# Designing a minibinder against a DUF2750 protein

The target is a DUF2750 domain-containing protein from Arcobacteraceae, and the sequence used here may be a single domain of it.

Target sequence: MTVLIPVDSTNRDECVIASIEENKSWAFVTLDGGKISKIEFVERREDISVWIDAVVVINELEYVWPFMDEGIIALIAPTQKSIDEIVEAFLFKDLHDFTV

Starting binder: NEALRREIRRLLREVARERDLARARRIFDEIRRLLRRALGGEIPVTPEERREFEALLRRLIRGYANWLRRYRERQRREQQQNQ

The predicted pose of the binder on its target:
């Protein structure tokens, strides 16, 4: 299971989710057995060559259509900021969906 | 701002009839561009109009998700019928 998060820095402990248009980096999170197994920080989305299951964004106004075109699930983190908060909410299905 | 609303309504009607993904996506992107330009200060908008355009942009983004889902369902059905 892989989750992509736009973030404001490459500091694992301090970075927070950012707008797709203002992010400094992408945090590419690999989950295994309900736990984070790896976090990779990449400068560009196109540097990720493996499948992405979901992308998490800050709100409903984010330009997620290119991800949707690729079959990537787009989710909203309405209150979560850190990677750990977002992953917890993802696993408990607390993140908001774009579809109704 | 009536000219903007008319153009958006026209594009929404056009995309509702569209069956091609690439053309539909261009229409959706044009509507998004118009709303982003208005919300970005390129034209004067009242606070009420700003709230209206933000709500429309949210619905547009979800609307594309729904349009894409319906498109993919049609593609699956047409493939089954042509086999």
């Amino acid at each position: 299971m892989t989750v992509l998060i736009p973030v404001d820095s490459t500091n694992r402990d301090e970075c927070v989710i950012a707008s797709i248009e203002e992010n400094k980096s992408w945090a590419f999170v690999t989950l295994d057995g309900g736990k984070i197994s790896k976090i990779e920080f990449v400068e560009r989305r196109e540097d990720i060559s493996v499948w992405i299951d979901a992308v998490v964004v800050i709100n409903e106004l984010e330009y997620v259509w290119p991800f949707m075109d690729e079959g990537i699930i787009a989710l909203i983190a309405p209150t979560q900021k850190s990677i750990d908060e977002i992953v917890e909410a993802f696993l408990f299905k607390d993140l908001h969906d774009f579809t109704v | 701002n009536e000219a903007l609303r008319r153009e958006i309504r026209r594009l929404l009607r056009e995309v509702a009839r569209e069956r091609d993904l690439a053309r539909a996506r261009r229409i959706f992107d044009e509507i998004r561009r118009l709303l982003r330009r208005a919300l970005g200060g390129e034209i004067p908008v009242t606070p009420e109009e700003r709230r209206e355009f933000e709500a429309l942009l949210r619905r547009l983004i979800r609307g594309y998700a729904n349009w894409l889902r319906r498109y993919r369902e049609r593609q699956r059905r047409e493939q089954q019928q042509n086999q």

The site centers on the target's stretch from Glu60 to Gly71, where aromatic and other nonpolar side chains mix with acidic ones, and takes in Glu21 and the Phe98–Val100 tail. The 83-residue minibinder faces it with helices 2 and 3. All structures and binding effects here, however plausible, are computed predictions, not measurements. Each variant is built from and compared with the template, the best design so far.

1. The binder is altered by p.Phe28Ile in helix 2 and p.Arg58His in helix 3. Phe28 rests against target Trp65, and Arg58 against target Glu60 and Leu61. The predicted grip loosens sharply. No reliable bound structure emerges, and either mutation could be responsible.

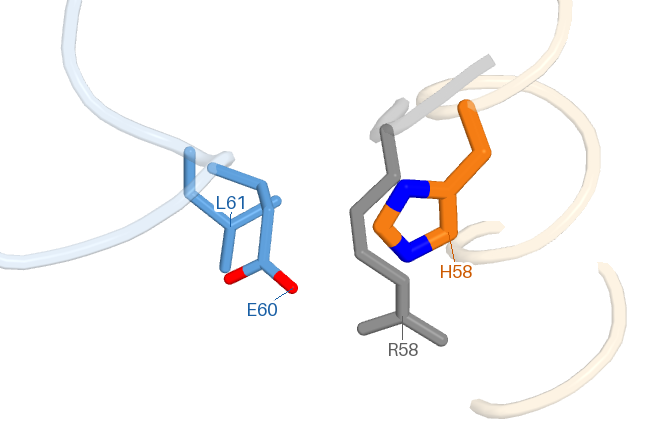
p.Arg58His near target Glu60 and Leu61, with the variant laid onto the template's pose; close-ups show old side chains in gray, new ones in orange and target residues in blue. These views use one predicted model apiece and draw its polar contacts as dashes; the discussion ignores those that don't recur across predictions.

2. Next is p.Leu60Met, at a helix 3 leucine that touches target Trp65. It strongly disfavors predicted binding, leaving the binder's placement uncertain. Methionine is similarly nonpolar but longer and more flexible, so it may fit these surroundings less snugly.

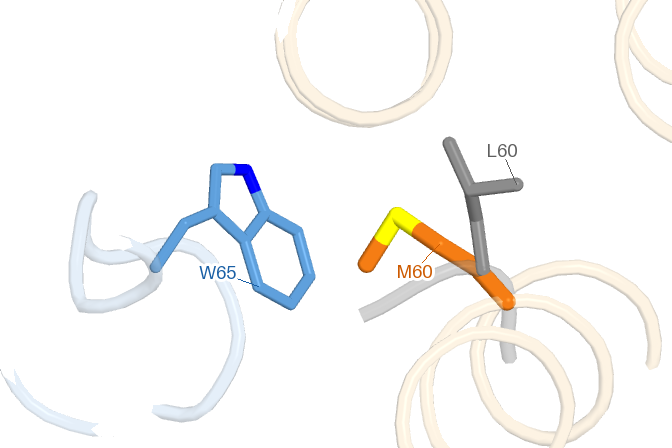
p.Leu60Met beside target Trp65.

3. This variant pairs p.Arg36Leu with p.Tyr64Gln. Binder Arg36 forms a salt bridge with target Glu21, while Tyr64 lies against target Trp65 and Asp69, hydrogen-bonding to the latter. Together the mutations severely impair predicted binding, and no dependable complex forms. Losing the charge pair, the ring or both could explain it.

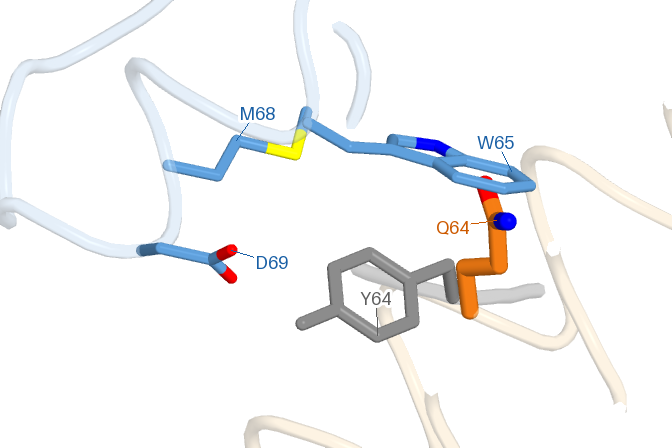
p.Tyr64Gln, laid onto the template's pose, with target Trp65, Met68 and Asp69.

4. Helix 2 receives p.Leu21Lys and p.Arg32His. Binder Leu21 has no steady target contact; Arg32 pairs with target Glu21 and leans on Tyr63 and Trp65. The predicted verdict is strongly stabilizing, and this becomes the template. Lys21 forms a salt bridge with target Asp69, while His32 gives up the Glu21 bridge but stays against both aromatics. The added charge pair and the compact ring may each help, though their effects cannot be separated.

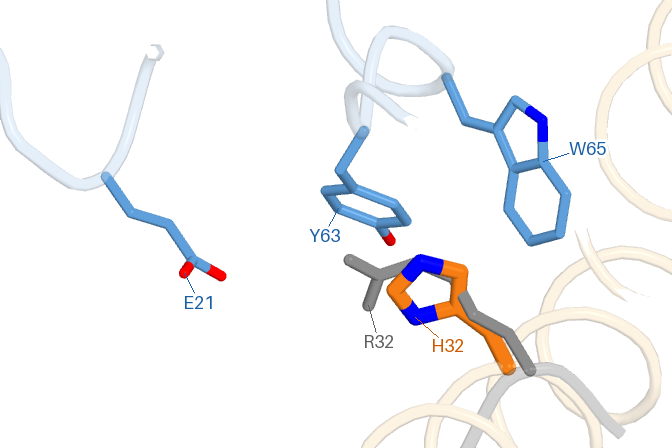
p.Arg32His with target Glu21, Tyr63 and Trp65.

5. With p.Arg36Gly and p.Arg62Gln, the binder changes the arginine bridging to target Glu21 and another that touches Val100. Predicted binding goes down. Gly36 makes no lasting contact, and Gln62 only grazes the target's tail. The lost salt bridge is a plausible cause, and glycine may also weaken helix 2.

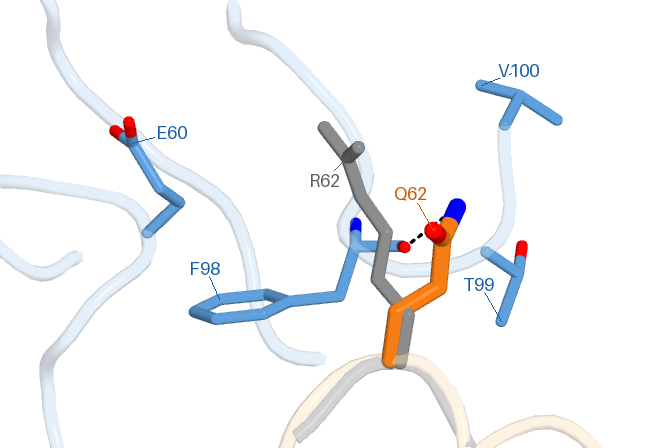
p.Arg62Gln with target Glu60, Phe98, Thr99 and Val100.

6. The current template is altered by p.Leu60Met, where the leucine still meets target Trp65. The modelled grip loosens. Met60 only brushes the tryptophan, suggesting a poorer fit when this mutation comes alone.

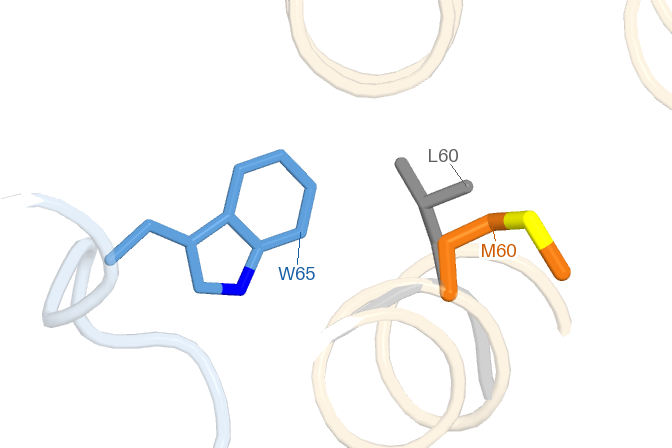
p.Leu60Met next to target Trp65.

7. Helix 3 takes p.Arg62Val and p.Tyr64Leu. Arg62 contacts target Val100, and Tyr64 engages target Trp65 and Asp69. The pair heavily disfavors predicted binding, with no trustworthy placement. Leucine is nonpolar but offers neither a flat ring nor a hydroxyl for Asp69, which may matter, although Val62 could share the blame.

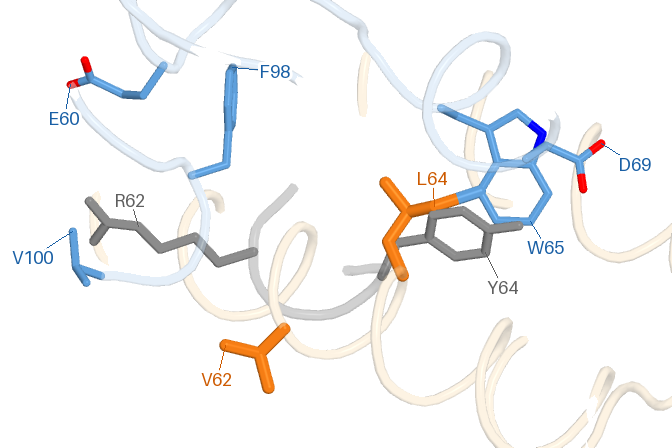
p.Tyr64Leu and p.Arg62Val with target Trp65, Asp69, Phe98 and Val100.

8. Here the mutations are p.Arg25Glu and p.Ile61Val. From helix 2, Arg25 hydrogen-bonds to target Tyr63, lies along Trp65 and pairs with Asp69. From helix 3, Ile61 contacts target Leu61, Trp65 and Phe98, with a backbone hydrogen bond to Trp65. Introduced together, they greatly impair predicted binding, and the complex is unresolved. Glutamate probably repels Asp69, while the smaller valine may leave a gap.

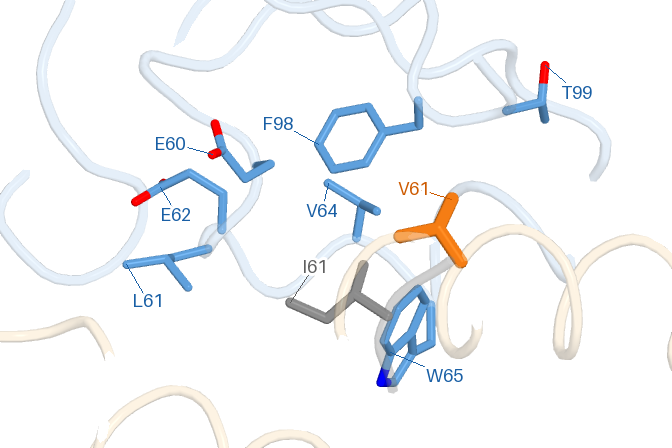
p.Ile61Val among target Leu61, Trp65 and Phe98.

9. This variant carries p.Asp29Tyr and p.Tyr64Val. Asp29, in helix 2, hydrogen-bonds to target Tyr63 and touches Trp65; Tyr64 again starts against target Trp65 and Asp69. The computed verdict is strongly destabilizing, without a credible bound arrangement. Tyr29 may crowd the site, and Val64 cannot supply the hydrogen bond to Asp69.

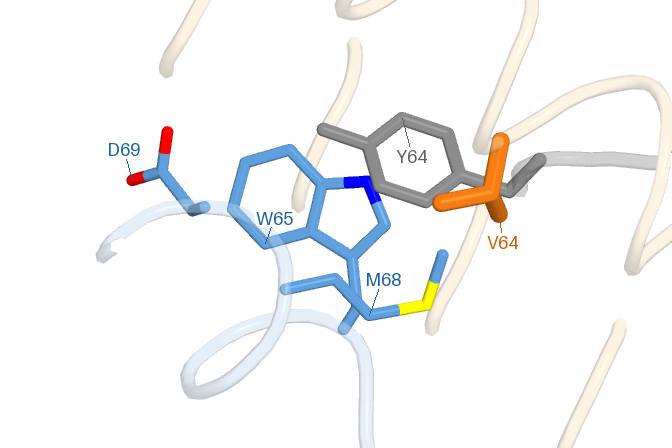
p.Tyr64Val with target Trp65, Met68 and Asp69.

10. Now p.Phe28Asn accompanies p.Leu60Met, replacing two binder residues that touch target Trp65. Predicted binding goes up, and both mutations enter the template. Asn28 scarcely reaches the tryptophan, while Met60 now settles against it. Elsewhere, binder Arg25 gains contact with target Pro66 and Asp29 shifts its packing from Trp65 to Tyr63. Binder Lys21 touches Asp69 without its salt bridge, and Arg58 stops leaning on Glu60.

Because methionine alone fared worse in the same template, Asn28 makes the difference here, perhaps by leaving Met60 more room. Asn28 is not tested alone.

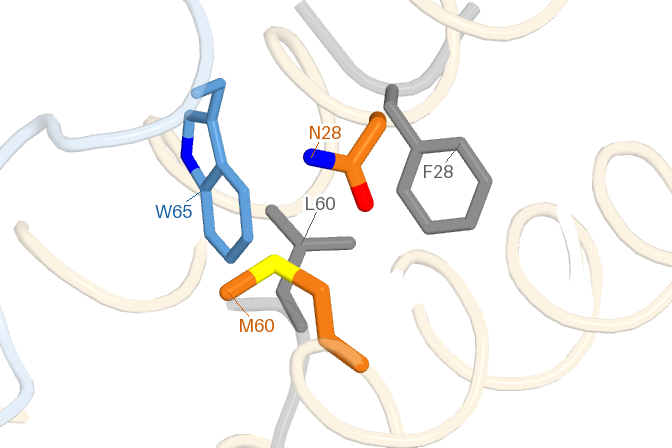
p.Leu60Met and p.Phe28Asn around target Trp65.

11. The binder is altered by p.His32Tyr. His32 now nestles among target Leu61, Tyr63 and Trp65, hydrogen-bonding to the Leu61 backbone and to Trp65. The predicted grip becomes much looser, and the binder finds no convincing position. Tyrosine is probably too large, and it lacks histidine's ring nitrogens for those bonds.

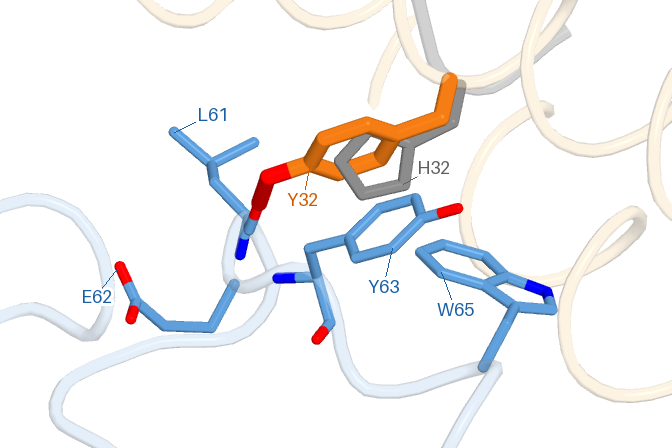
p.His32Tyr with target Leu61, Tyr63 and Trp65.

12. Helix 3 receives p.Arg62His and p.Leu68Lys. Arg62 only skims target Thr99 and Val100, whereas Leu68 sits against target Met68 and Asp69. The combination strongly disfavors predicted binding, and no reliable complex appears. Lysine may be a poor partner for the nonpolar methionine despite the nearby acid, but His62 cannot be ruled out.

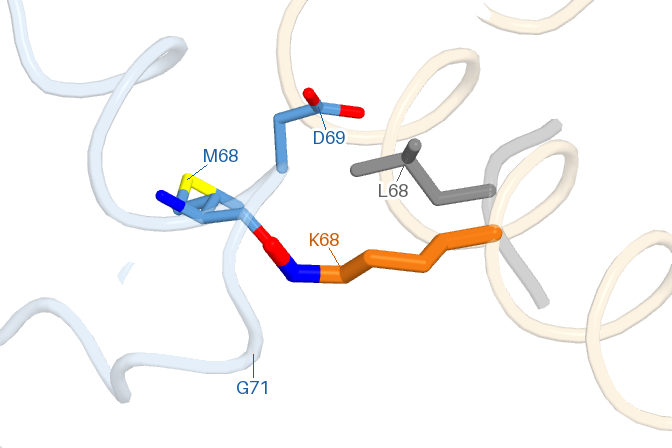
p.Leu68Lys with target Met68, Asp69 and Gly71.

13. The mutation p.Glu54Arg reverses the charge of a helix 3 residue with no steady target contact. It improves predicted binding and is carried forward. Arg54 forms a salt bridge with target Glu60, and binder Arg36 gains a hydrogen bond to the target's Leu61 backbone. Turning a possible repulsion into an attraction is the likely benefit.

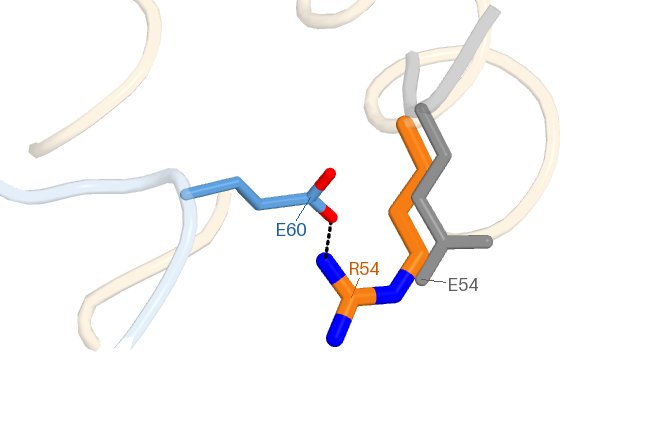
p.Glu54Arg beside target Glu60.

14. Next comes p.Ile61Arg, at the binder isoleucine now touching target Trp65, Phe98 and Thr99. The predicted verdict is destabilizing. Arg61 pairs with target Glu60, touches Phe98 and hydrogen-bonds to the Phe98 and Val100 backbones, but leaves Trp65 and Thr99. The new polar contacts apparently do not repay the lost nonpolar packing.

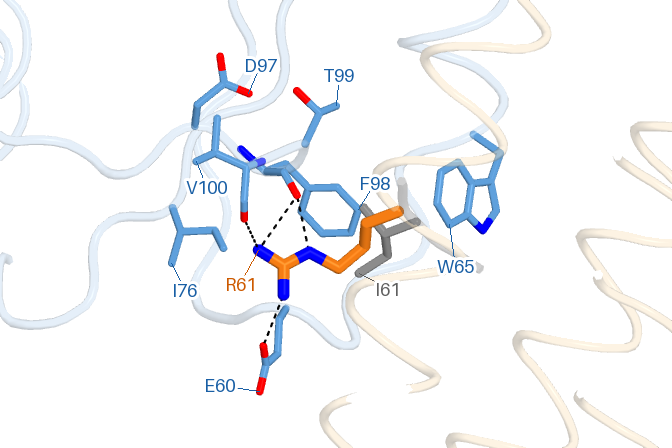
p.Ile61Arg with target Glu60, Trp65, Phe98, Thr99 and Val100.

15. This variant combines p.Arg54His and p.Leu57Tyr in helix 3. Arg54 bridges to target Glu60, and Leu57 rests against Glu60 and Leu61. Predicted binding goes down steeply. Both new residues touch and hydrogen-bond to Glu60, Tyr57 through that residue's backbone. However, their salt bridge and their contact with target Leu61 are gone, and either loss may outweigh the new bonds.

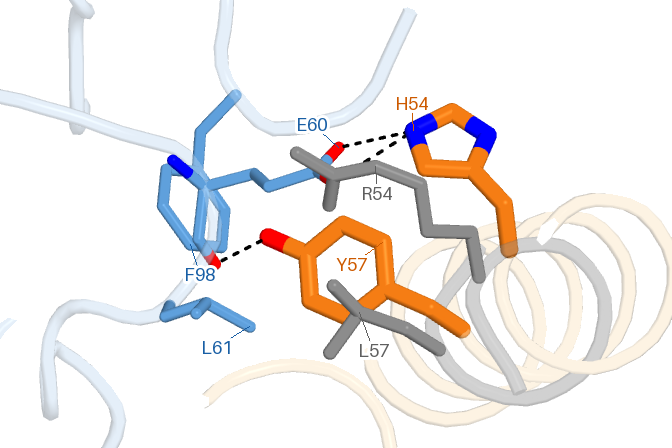
p.Leu57Tyr and p.Arg54His with target Glu60, Leu61 and Phe98.

16. The binder is altered by p.Asp29Leu, where the aspartate touches and hydrogen-bonds to target Tyr63. The modelled grip loosens dramatically, leaving no well-defined complex. Leucine, though similar in shape, cannot accept a hydrogen bond, which suggests that this position needs its polar group.

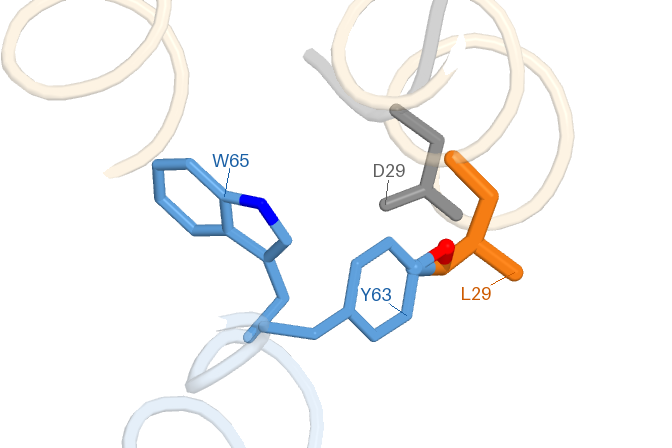
p.Asp29Leu near target Tyr63 and Trp65.

17. Here p.Leu39Glu joins p.Ile61Arg. Leu39, in helix 2, touches target Leu61, and binder Ile61 meets target Trp65, Phe98 and Thr99. The pair strongly disfavors predicted binding, and placement becomes unreliable. Arg61 alone costs less, so Glu39 probably adds harm by putting a charge against a nonpolar side chain.

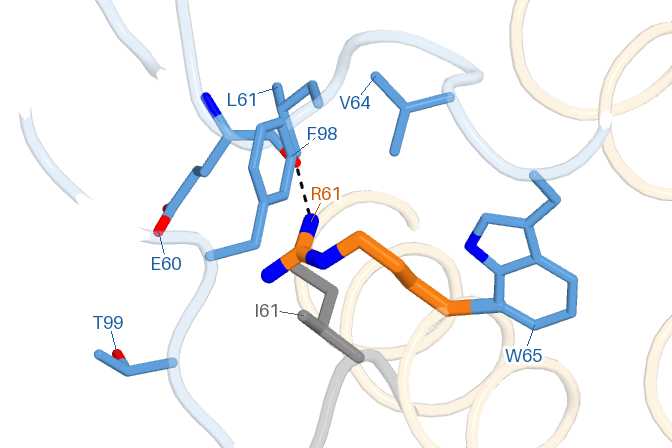
p.Ile61Arg with target Glu60, Leu61, Trp65, Phe98 and Thr99.

The best design overall is variant 13, carrying p.Leu21Lys, p.Phe28Asn, p.Arg32His, p.Glu54Arg and p.Leu60Met. It is predicted to bind far better than the starting binder, with a confidently modelled interface.

Final binder: NEALRREIRRLLREVARERDKARARRINDEIHRLLRRALGGEIPVTPEERREFRALLRRMIRGYANWLRRYRERQRREQQQNQ

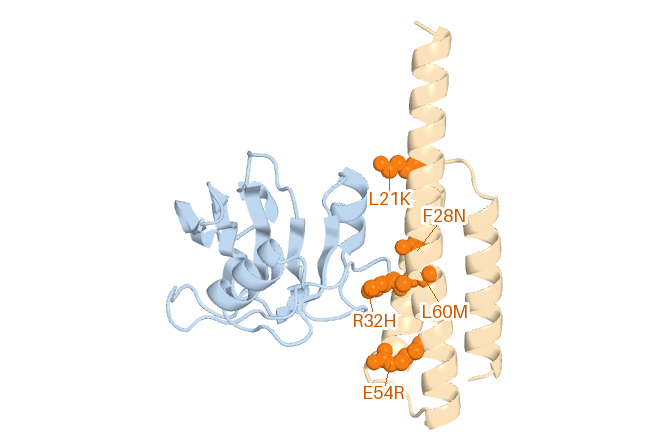
The final complex, with the target in pale blue, the binder in pale orange and side chains that differ from the start as orange spheres.

So what does this target want? The predictions favor a close fit around its Trp65, supplied by binder Arg25, His32, Met60, Ile61 and Tyr64. Single mutations give the clearest support for a compact hydrogen-bonding ring at 32, a nonpolar side chain at 61 and a hydrogen-bond acceptor at 29 for target Tyr63. Methionine at 60 is favored only alongside Asn28. Paired mutations suggest, less firmly, keeping Tyr64 and the binder leucines at 39 and 57, against target Leu61, and at 68, against target Met68.

Around that core, the predictions favor positive charges facing the target's acids: binder Arg54 and Arg58 toward Glu60, Arg36 toward Glu21, and Arg25 and Lys21 toward Asp69. They argue against acids facing acids, a bulkier ring at 32, and trading nonpolar packing for charge, even when the trade adds hydrogen bonds.